The target is the chaperone protein YajL from Eubacteriales, or possibly one domain of it. The binding site is made mostly of loops, several of them containing glycine and proline, with a strand surface and a short stretch of helix alongside.

Target sequence: MSKIAVLCNDGVEEIECLTVVDFCRRAGIEVLTVSVTGKRQIMGAHQICFHADEVYNDMNFEEFDGIVYPGGPGTGVLGEKPGVKELAQKFLNSGKMLAAICAAPGMISETGILKEKHATGYPGCNPQGGAIWSEDTAVTDGNLITGKGPGAAAEFSIAIIRYLEGDAKADAIRTSTMMP

Starting binder, a 65-residue minibinder: SLSDEEKAEAAAREFGISKEDFELFKAFAKRQKYKLSQFENAKAPVAPMKFDYFLNAKRFGQLDR

Structure prediction before any mutation:
């Protein structure tokens, strides 16, 4: 059974964050939402308030098979939290899943980890550092999965499930959630 | 030639942000780690997303959150 962390901050895109959580839990994936704000309460970009499962500073990430960076207009603050960008590098380089959507691919790319990787993101927040831009809604390149924005949240989540649990599980979740 | 701030103000005005609210936006942008060069015009892909977040935060009294 796969275990993933979904990072949350104030200003997170609620659709991107919560769709990943919802769809992955339907697939039987253990999903923990992890606040980087110092408290469990999260205020999303459109004022949906929810509580994360854990606080970032109290966690050991070695047990996780993957990490997810939702986007949103608060992504700059997320990227300025100590260790957050380096955590993405650690997951990607150890062969664990790294997933990022919307503004997050650009933010995590600032360390240079996406060099020669096929990736997408929110236009104007394009992944940097030698990443190969794709116009696809969601892009999988090995253990890296990227999505364009809130309208891509479902396809991005299915790509995560496909990577972690395989085609059959991904297709079942796609069907059961009424995706086209 | 216009500075990044002058371009951002023009884009904010085009988006419907008043001159008074633009001063609030600059403080908000600093807290959010936005670069003013990202707001070169109101139709740049990132500008609507971030202007909208500012306006929602202001409407709900959450600019300092």
């Amino acid at each position: 059974m796969s275990k993933i962390a979904v990072l949350c901050n104030d200003g997170v895109e609620e659709i991107e964050c919560l769709t990943v959580v919802d769809f992955c839990r339907r697939a039987g994936i253990e999903v923990l939402t992890v606040s980087v704000t110092g408290k469990r309460q999260i205020m999303g970009a459109h004022q949906i308030c929810f509580h994360a499962d854990e606080v970032y500073n109290d966690m050991n990430f070695e047990e996780f098979d993957g990490i997810v960076y939702p986007g949103g207009p608060g992504t700059g603050v997320l990227g300025e939290k100590p260790g957050v960008k380096e955590l993405a590098q650690k997951f990607l380089n150890s062969g664990k899943m790294l997933a990022a959507i919307c503004a997050a691919p650009g933010m995590i790319s600032e360390t240079g980890i996406l060099k020669e990787k096929h990736a997408t993101g929110y236009p104007g927040c394009n992944p940097q550092g030698g990443a190969i831009w794709s116009e696809d809604t969601a892009v999988t390149d090995g253990n890296l999965i990227t999505g364009k924005g809130p309208g891509a949240a479902a396809e991005f989540s299915i790509a995560i499930i496909r990577y972690l649990e395989g085609d059959a599980k991904a297709d079942a979740i796609r069907t059961s959630t009424m995706m086209p | 030639s216009l500075s990044d701030e002058e371009k951002a103000e023009a884009a904010a005005r085009e988006f419907g942000i008043s001159k008074e609210d633009f001063e609030l936006f600059k403080a908000f942008a600093k807290r959010q780690k936005y670069k003013l060069s990202q707001f070169e015009n109101a139709k740049a892909p990132v500008a609507p997303m971030k202007f909208d977040y500012f306006l929602n935060a202001k409407r709900f009294g959450q600019l300092d959150r």

None of these binders has been made or assayed, so every structure and binding effect here is a computed prediction. Each variant is built on the best design so far, the incumbent, and compared with it.

## Arg65 to Lys

The first edit changes the binder's C-terminal arginine 65 to lysine. The arginine forms a salt bridge with target Asp10, hydrogen-bonds to Gln41 and rests on Met43, close to the like-charged Lys39. Predicted affinity is essentially unchanged, and the starting design stays. The lysine keeps only the proximity to Lys39, which suggests that these terminal contacts contribute little.

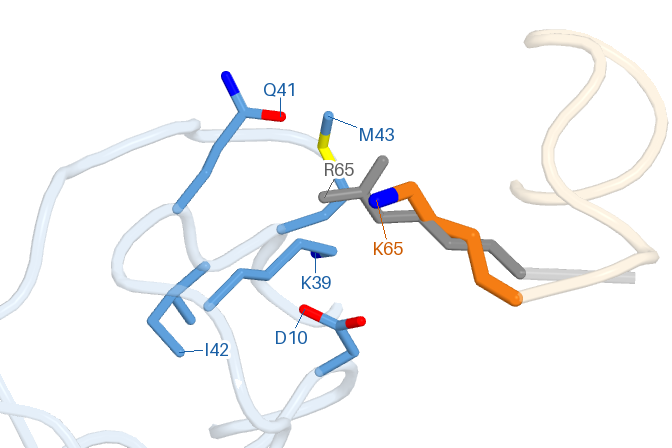
Arginine 65 to lysine near target Asp10, Lys39, Gln41 and Met43, with the old side chain gray, the new one orange and target residues blue. Dashes in these pictures mark polar contacts in a single prediction; the discussion ignores those that don't recur across predictions.

## Pro45 to Met

Proline 45, in the binder's fourth helix, becomes methionine. The proline lies against target Tyr122 and Pro123, and its backbone hydrogen-bonds to Tyr122. The variant is predicted to bind about as well and is not kept. Methionine loses the hydrogen bond but covers the same residues, so nonpolar contact may be enough here.

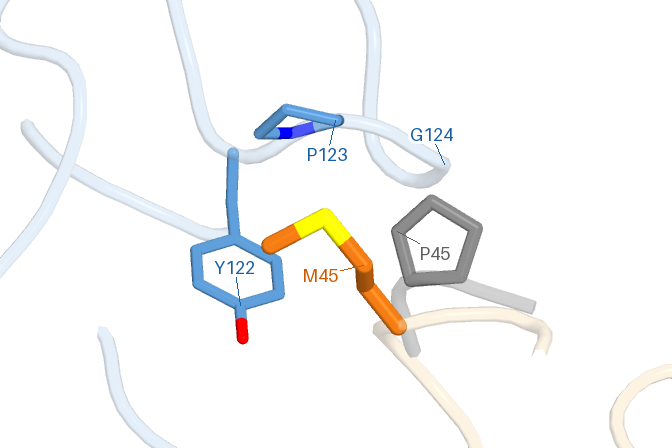
Proline 45 to methionine beside target Tyr122, Pro123 and Gly124.

## Tyr53 to Asn

Further along that helix, binder tyrosine 53 changes to asparagine. The ring sits against target Gly11, Ala45 and Pro73. Predicted affinity is far lower, and the edit is dropped. The variant cannot be placed reliably on the target. A broad ring probably suits these small residues in a way that a short polar amide cannot.

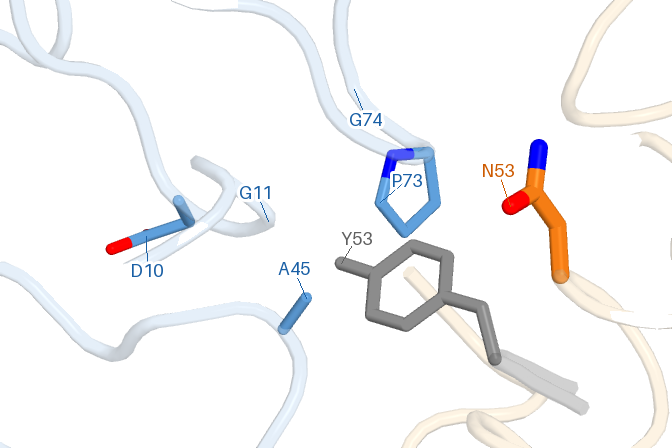
Tyrosine 53 to asparagine, with target Gly11, Ala45 and Pro73.

## Gln32 to Tyr

Glutamine 32, in the binder's second helix, becomes tyrosine. The glutamine only grazes target Pro73, Gly74, Gly76 and Val77. This variant is expected to be a weaker binder and is set aside. The new ring packs against Gly74 and Val77, and binder Tyr53 gains a hydrogen bond to the target's Gly11 backbone, but binder Lys33 leaves target Gly76. The added contact may come at its neighbor's expense.

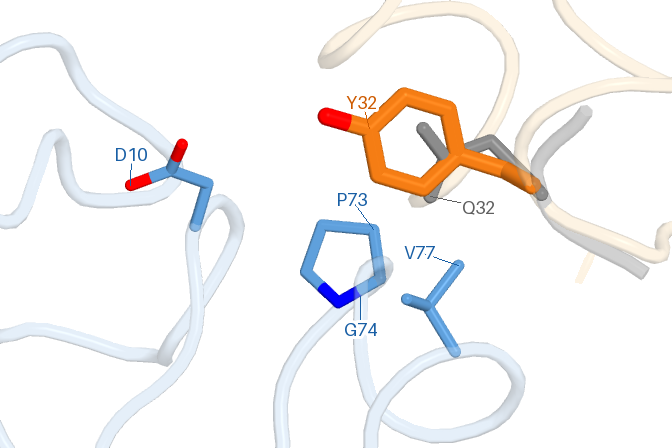
Glutamine 32 to tyrosine near target Pro73, Gly74 and Val77.

## Lys33 to Gln

In the adjoining binder loop, lysine 33 changes to glutamine. The lysine lies along target Gly76, Val77 and Glu80. The variant is predicted to bind far more weakly, so the incumbent stands. No dependable binding geometry emerges. Lysine likely offers both a long aliphatic stem for this helical surface and a positive charge near Glu80, and the edit does not separate those roles.

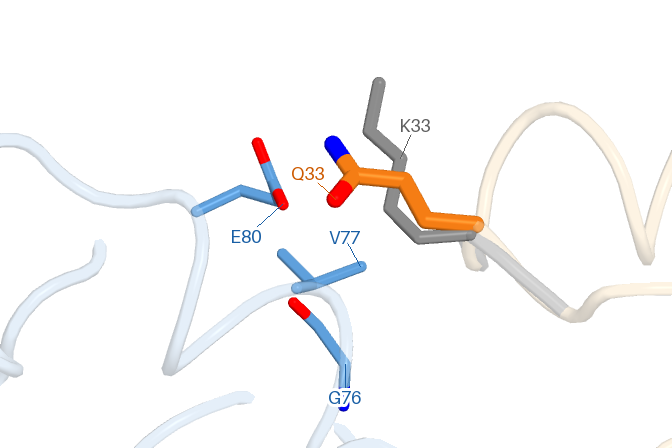
Lysine 33 to glutamine, with the variant laid onto the earlier design's pose beside target Gly76, Val77 and Glu80.

## Val46 to Phe

Binder valine 46, which touches target Gly124 from the fourth helix, becomes phenylalanine. Predicted affinity hardly moves, and valine stays. The ring reaches target Gly72, Pro73, Cys102, Ala103, Tyr122 and Cys125, while binder Pro45 picks up Gly124 and Tyr53 hydrogen-bonds to Gly11. However, binder Tyr34 stops packing against target Pro73, and binder Asp52 loses its hydrogen bond to target His46. Gains and losses may simply cancel.

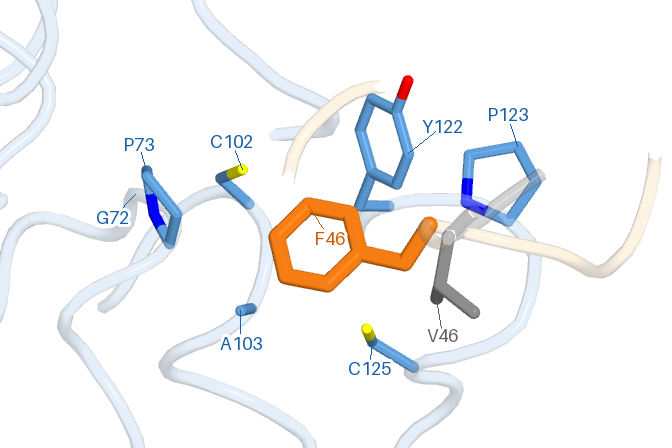
Valine 46 to phenylalanine among target Gly72, Pro73, Cys102, Tyr122 and Cys125.

## Tyr53 to Asp

This edit takes binder tyrosine 53, the ring over target Gly11, Ala45 and Pro73, to aspartate. The variant is expected to be a much weaker binder and is discarded. Again the modelled placement is unreliable. Since neutral asparagine also does badly, loss of the ring is a likelier explanation than the added charge.

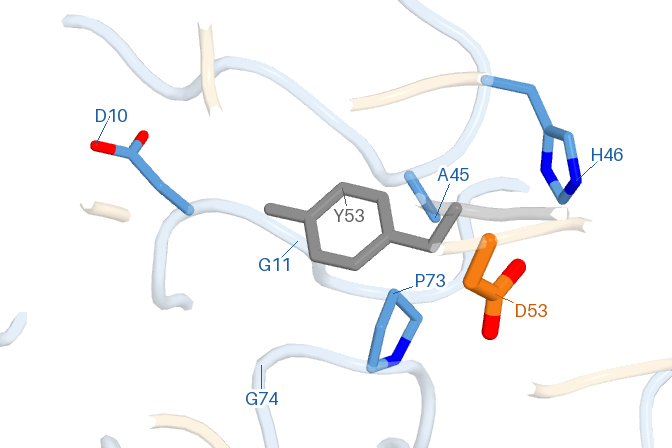
Tyrosine 53 to aspartate, with target Asp10, Gly11, Ala45 and Pro73.

## Ala57 to Gln

Alanine 57, in the binder's fourth helix, just brushes target Gln47 and is changed to glutamine. Predicted binding is much the same, leaving the incumbent in place. The longer side chain still only skims Gln47, and binder Asp52 loses its hydrogen bond to target His46. Neither the added length nor that bond seems to matter much.

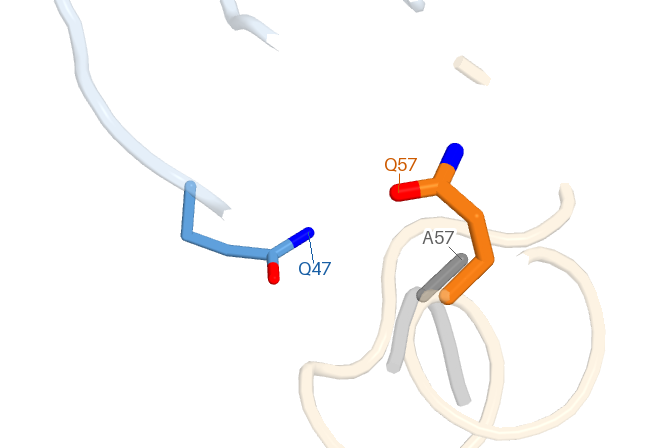
Alanine 57 to glutamine beside target Gln47.

## Ala44 to Ser

Binder alanine 44 becomes serine. It lies in the loop just before the fourth helix and has no persistent contact with the target. The variant is predicted to bind more tightly and becomes the incumbent. Serine also stays clear of the target, but binder Val46 now meets target Tyr122, and binder Tyr53 hydrogen-bonds to the target's Gly11 backbone. Serine often caps the start of a helix and may steady this one. The Gly11 bond is unlikely to be the whole explanation, since it also appears in variants with no predicted gain.

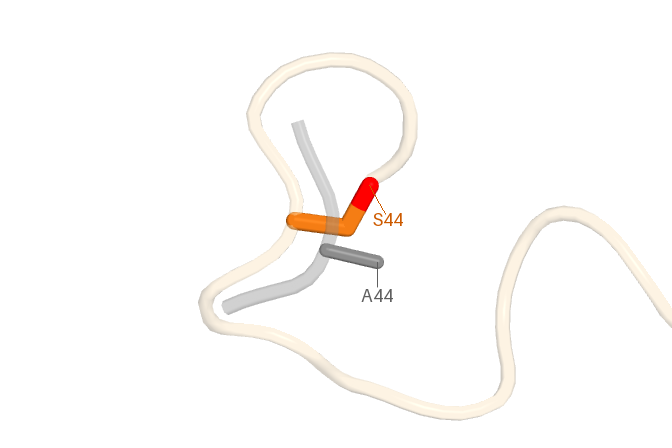
Alanine 44 to serine, with no target residue close enough to draw.

## Gln32 to Asn

With Ser44 in place, binder glutamine 32 is shortened to asparagine. The glutamine lightly touches target Pro73, Gly74, Gly76 and Val77. Predicted affinity is lower, and the edit is not kept. Asparagine grazes only Val77, and binder Val46 loses target Tyr122. Glutamine's reach may help seat the binder in this design, though its contacts are faint.

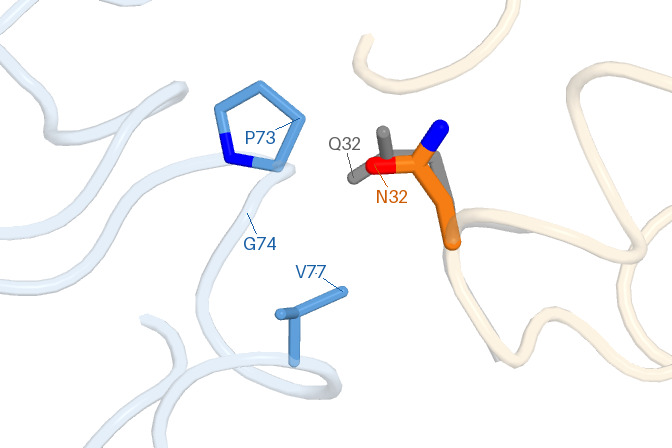
Glutamine 32 to asparagine near target Pro73, Gly74 and Val77.

## Asn41 to Asp

Binder asparagine 41, a loop residue with no lasting target contact, changes to aspartate. The variant is predicted to bind about equally well, so the incumbent remains. Aspartate also stays off the target, presumably leaving its charge in solvent.

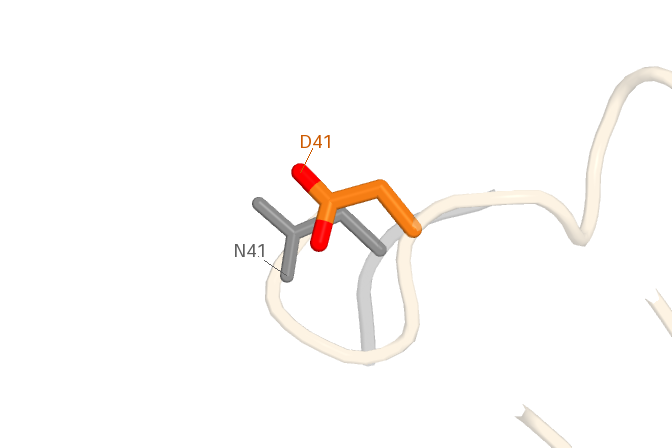
Asparagine 41 to aspartate, with no target residue within drawing range.

## Gln32 to Leu

Here binder glutamine 32, at the fringe of target Pro73, Gly74, Gly76 and Val77, becomes leucine. The variant is predicted to bind worse and is dropped. Leucine skims the same residues, and binder Asp52 loses its hydrogen bond to target His46. That loss is tolerated in other variants, so the contacts do not explain the result.

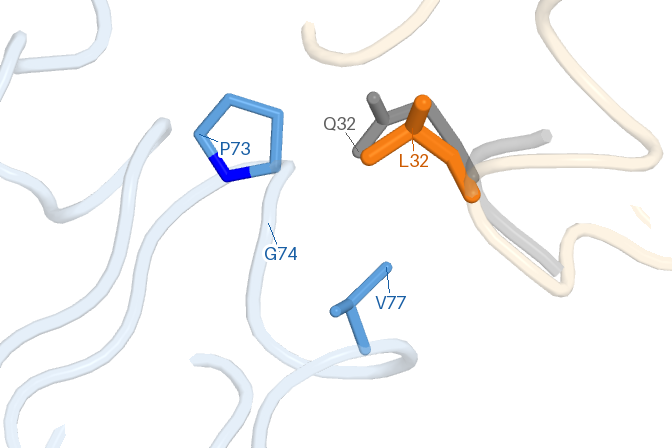
Glutamine 32 to leucine near target Pro73, Gly74 and Val77.

## Pro48 to Gln

Proline 48 sits within the binder's fourth helix, making no consistent target contact, and is changed to glutamine. Predicted affinity is higher, and this variant, carrying Ser44 and Gln48, takes over as incumbent. Glutamine does not engage the target either. Binder Met49 gains target Gly72, while binder Pro45 leaves Pro123 and Val46 leaves Tyr122. Replacing proline restores a backbone NH, which may let the helix settle more favorably.

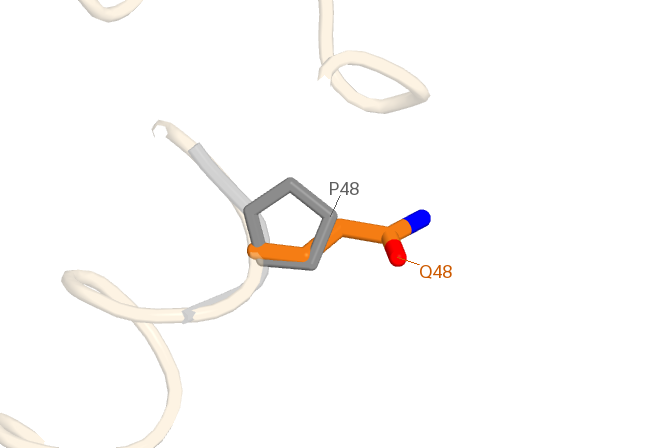
Proline 48 to glutamine, with no target residue near enough to show.

## Gln32 to Asn with Gln48 present

Binder glutamine 32 to asparagine is tried on the new incumbent, where glutamine still grazes target Pro73, Gly74, Gly76 and Val77. This time predicted affinity is about level, and glutamine stays. Asparagine brushes Gly76 and Val77. Binder Lys33 gains a salt bridge to target Glu80, while binder Tyr53 loses its hydrogen bond to target Gly11. These shifts may offset each other, and the edit's effect appears to depend on the surrounding design.

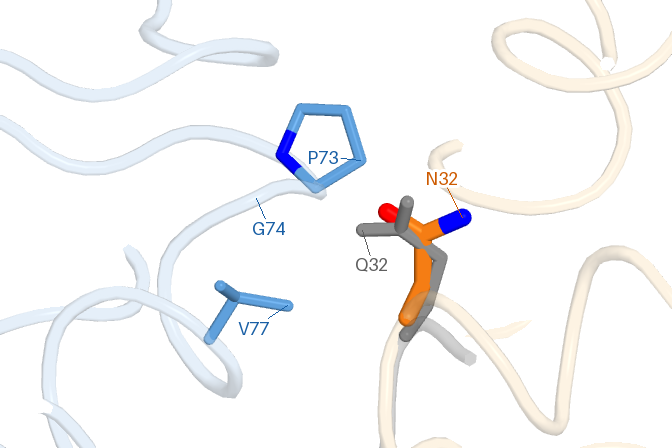
Glutamine 32 to asparagine in the Gln48 design, near target Pro73, Gly74 and Val77.

## Gln62 to Asn

In the binder's C-terminal loop, glutamine 62, which rests on target Met43, becomes asparagine. The variant is predicted to bind better and becomes the incumbent. Asparagine trades the Met43 contact for a hydrogen bond to target Gln47. Binder Arg65 stops packing against target Asp10 but keeps the salt bridge. The shorter amide probably suits the polar edge of this strand.

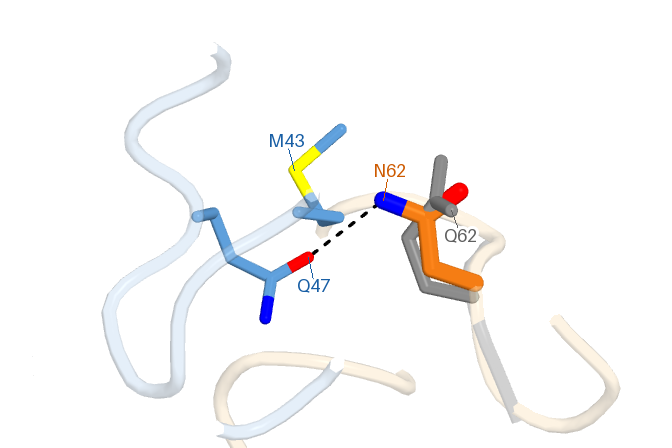
Glutamine 62 to asparagine beside target Met43 and Gln47.

## What the target wants

The best design overall carries alanine 44 to serine, proline 48 to glutamine and glutamine 62 to asparagine. It is predicted to bind far more tightly than the starting design, with a confidently modelled interface.

Final binder: SLSDEEKAEAAAREFGISKEDFELFKAFAKRQKYKLSQFENAKSPVAQMKFDYFLNAKRFGNLDR

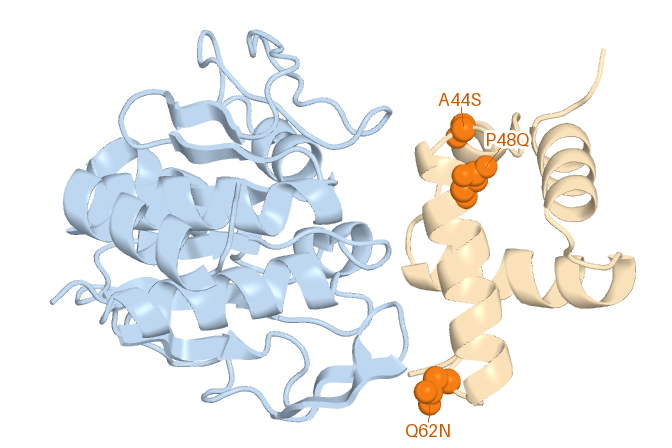
The final complex, with the target pale blue, the binder pale orange and side chains that differ from the start as orange spheres.

The predictions most strongly favor keeping binder Tyr53, a broad ring over target Gly11, Ala45 and Pro73, and binder Lys33, a long positive side chain against target Glu80. Shorter polar replacements are the edits to avoid at both.

Around them, binder Tyr34 packs on target Pro73 and hydrogen-bonds to its backbone, binder Met49 covers target Gly72, Pro73 and Tyr122, and binder Phe60 lies on target Gln47. These three are never edited, so their importance is inferred from contacts alone.

The predictions also favor a short amide at binder position 62 for target Gln47 and, off the interface, serine at 44 and glutamine rather than proline at 48. Glutamine is the safest choice at 32, where tyrosine and leucine lower predicted affinity. Binder positions 41, 45, 46, 57 and 65 tolerate the substitutions tried, but extra bulk at 45, 46 or 57 brings no predicted gain.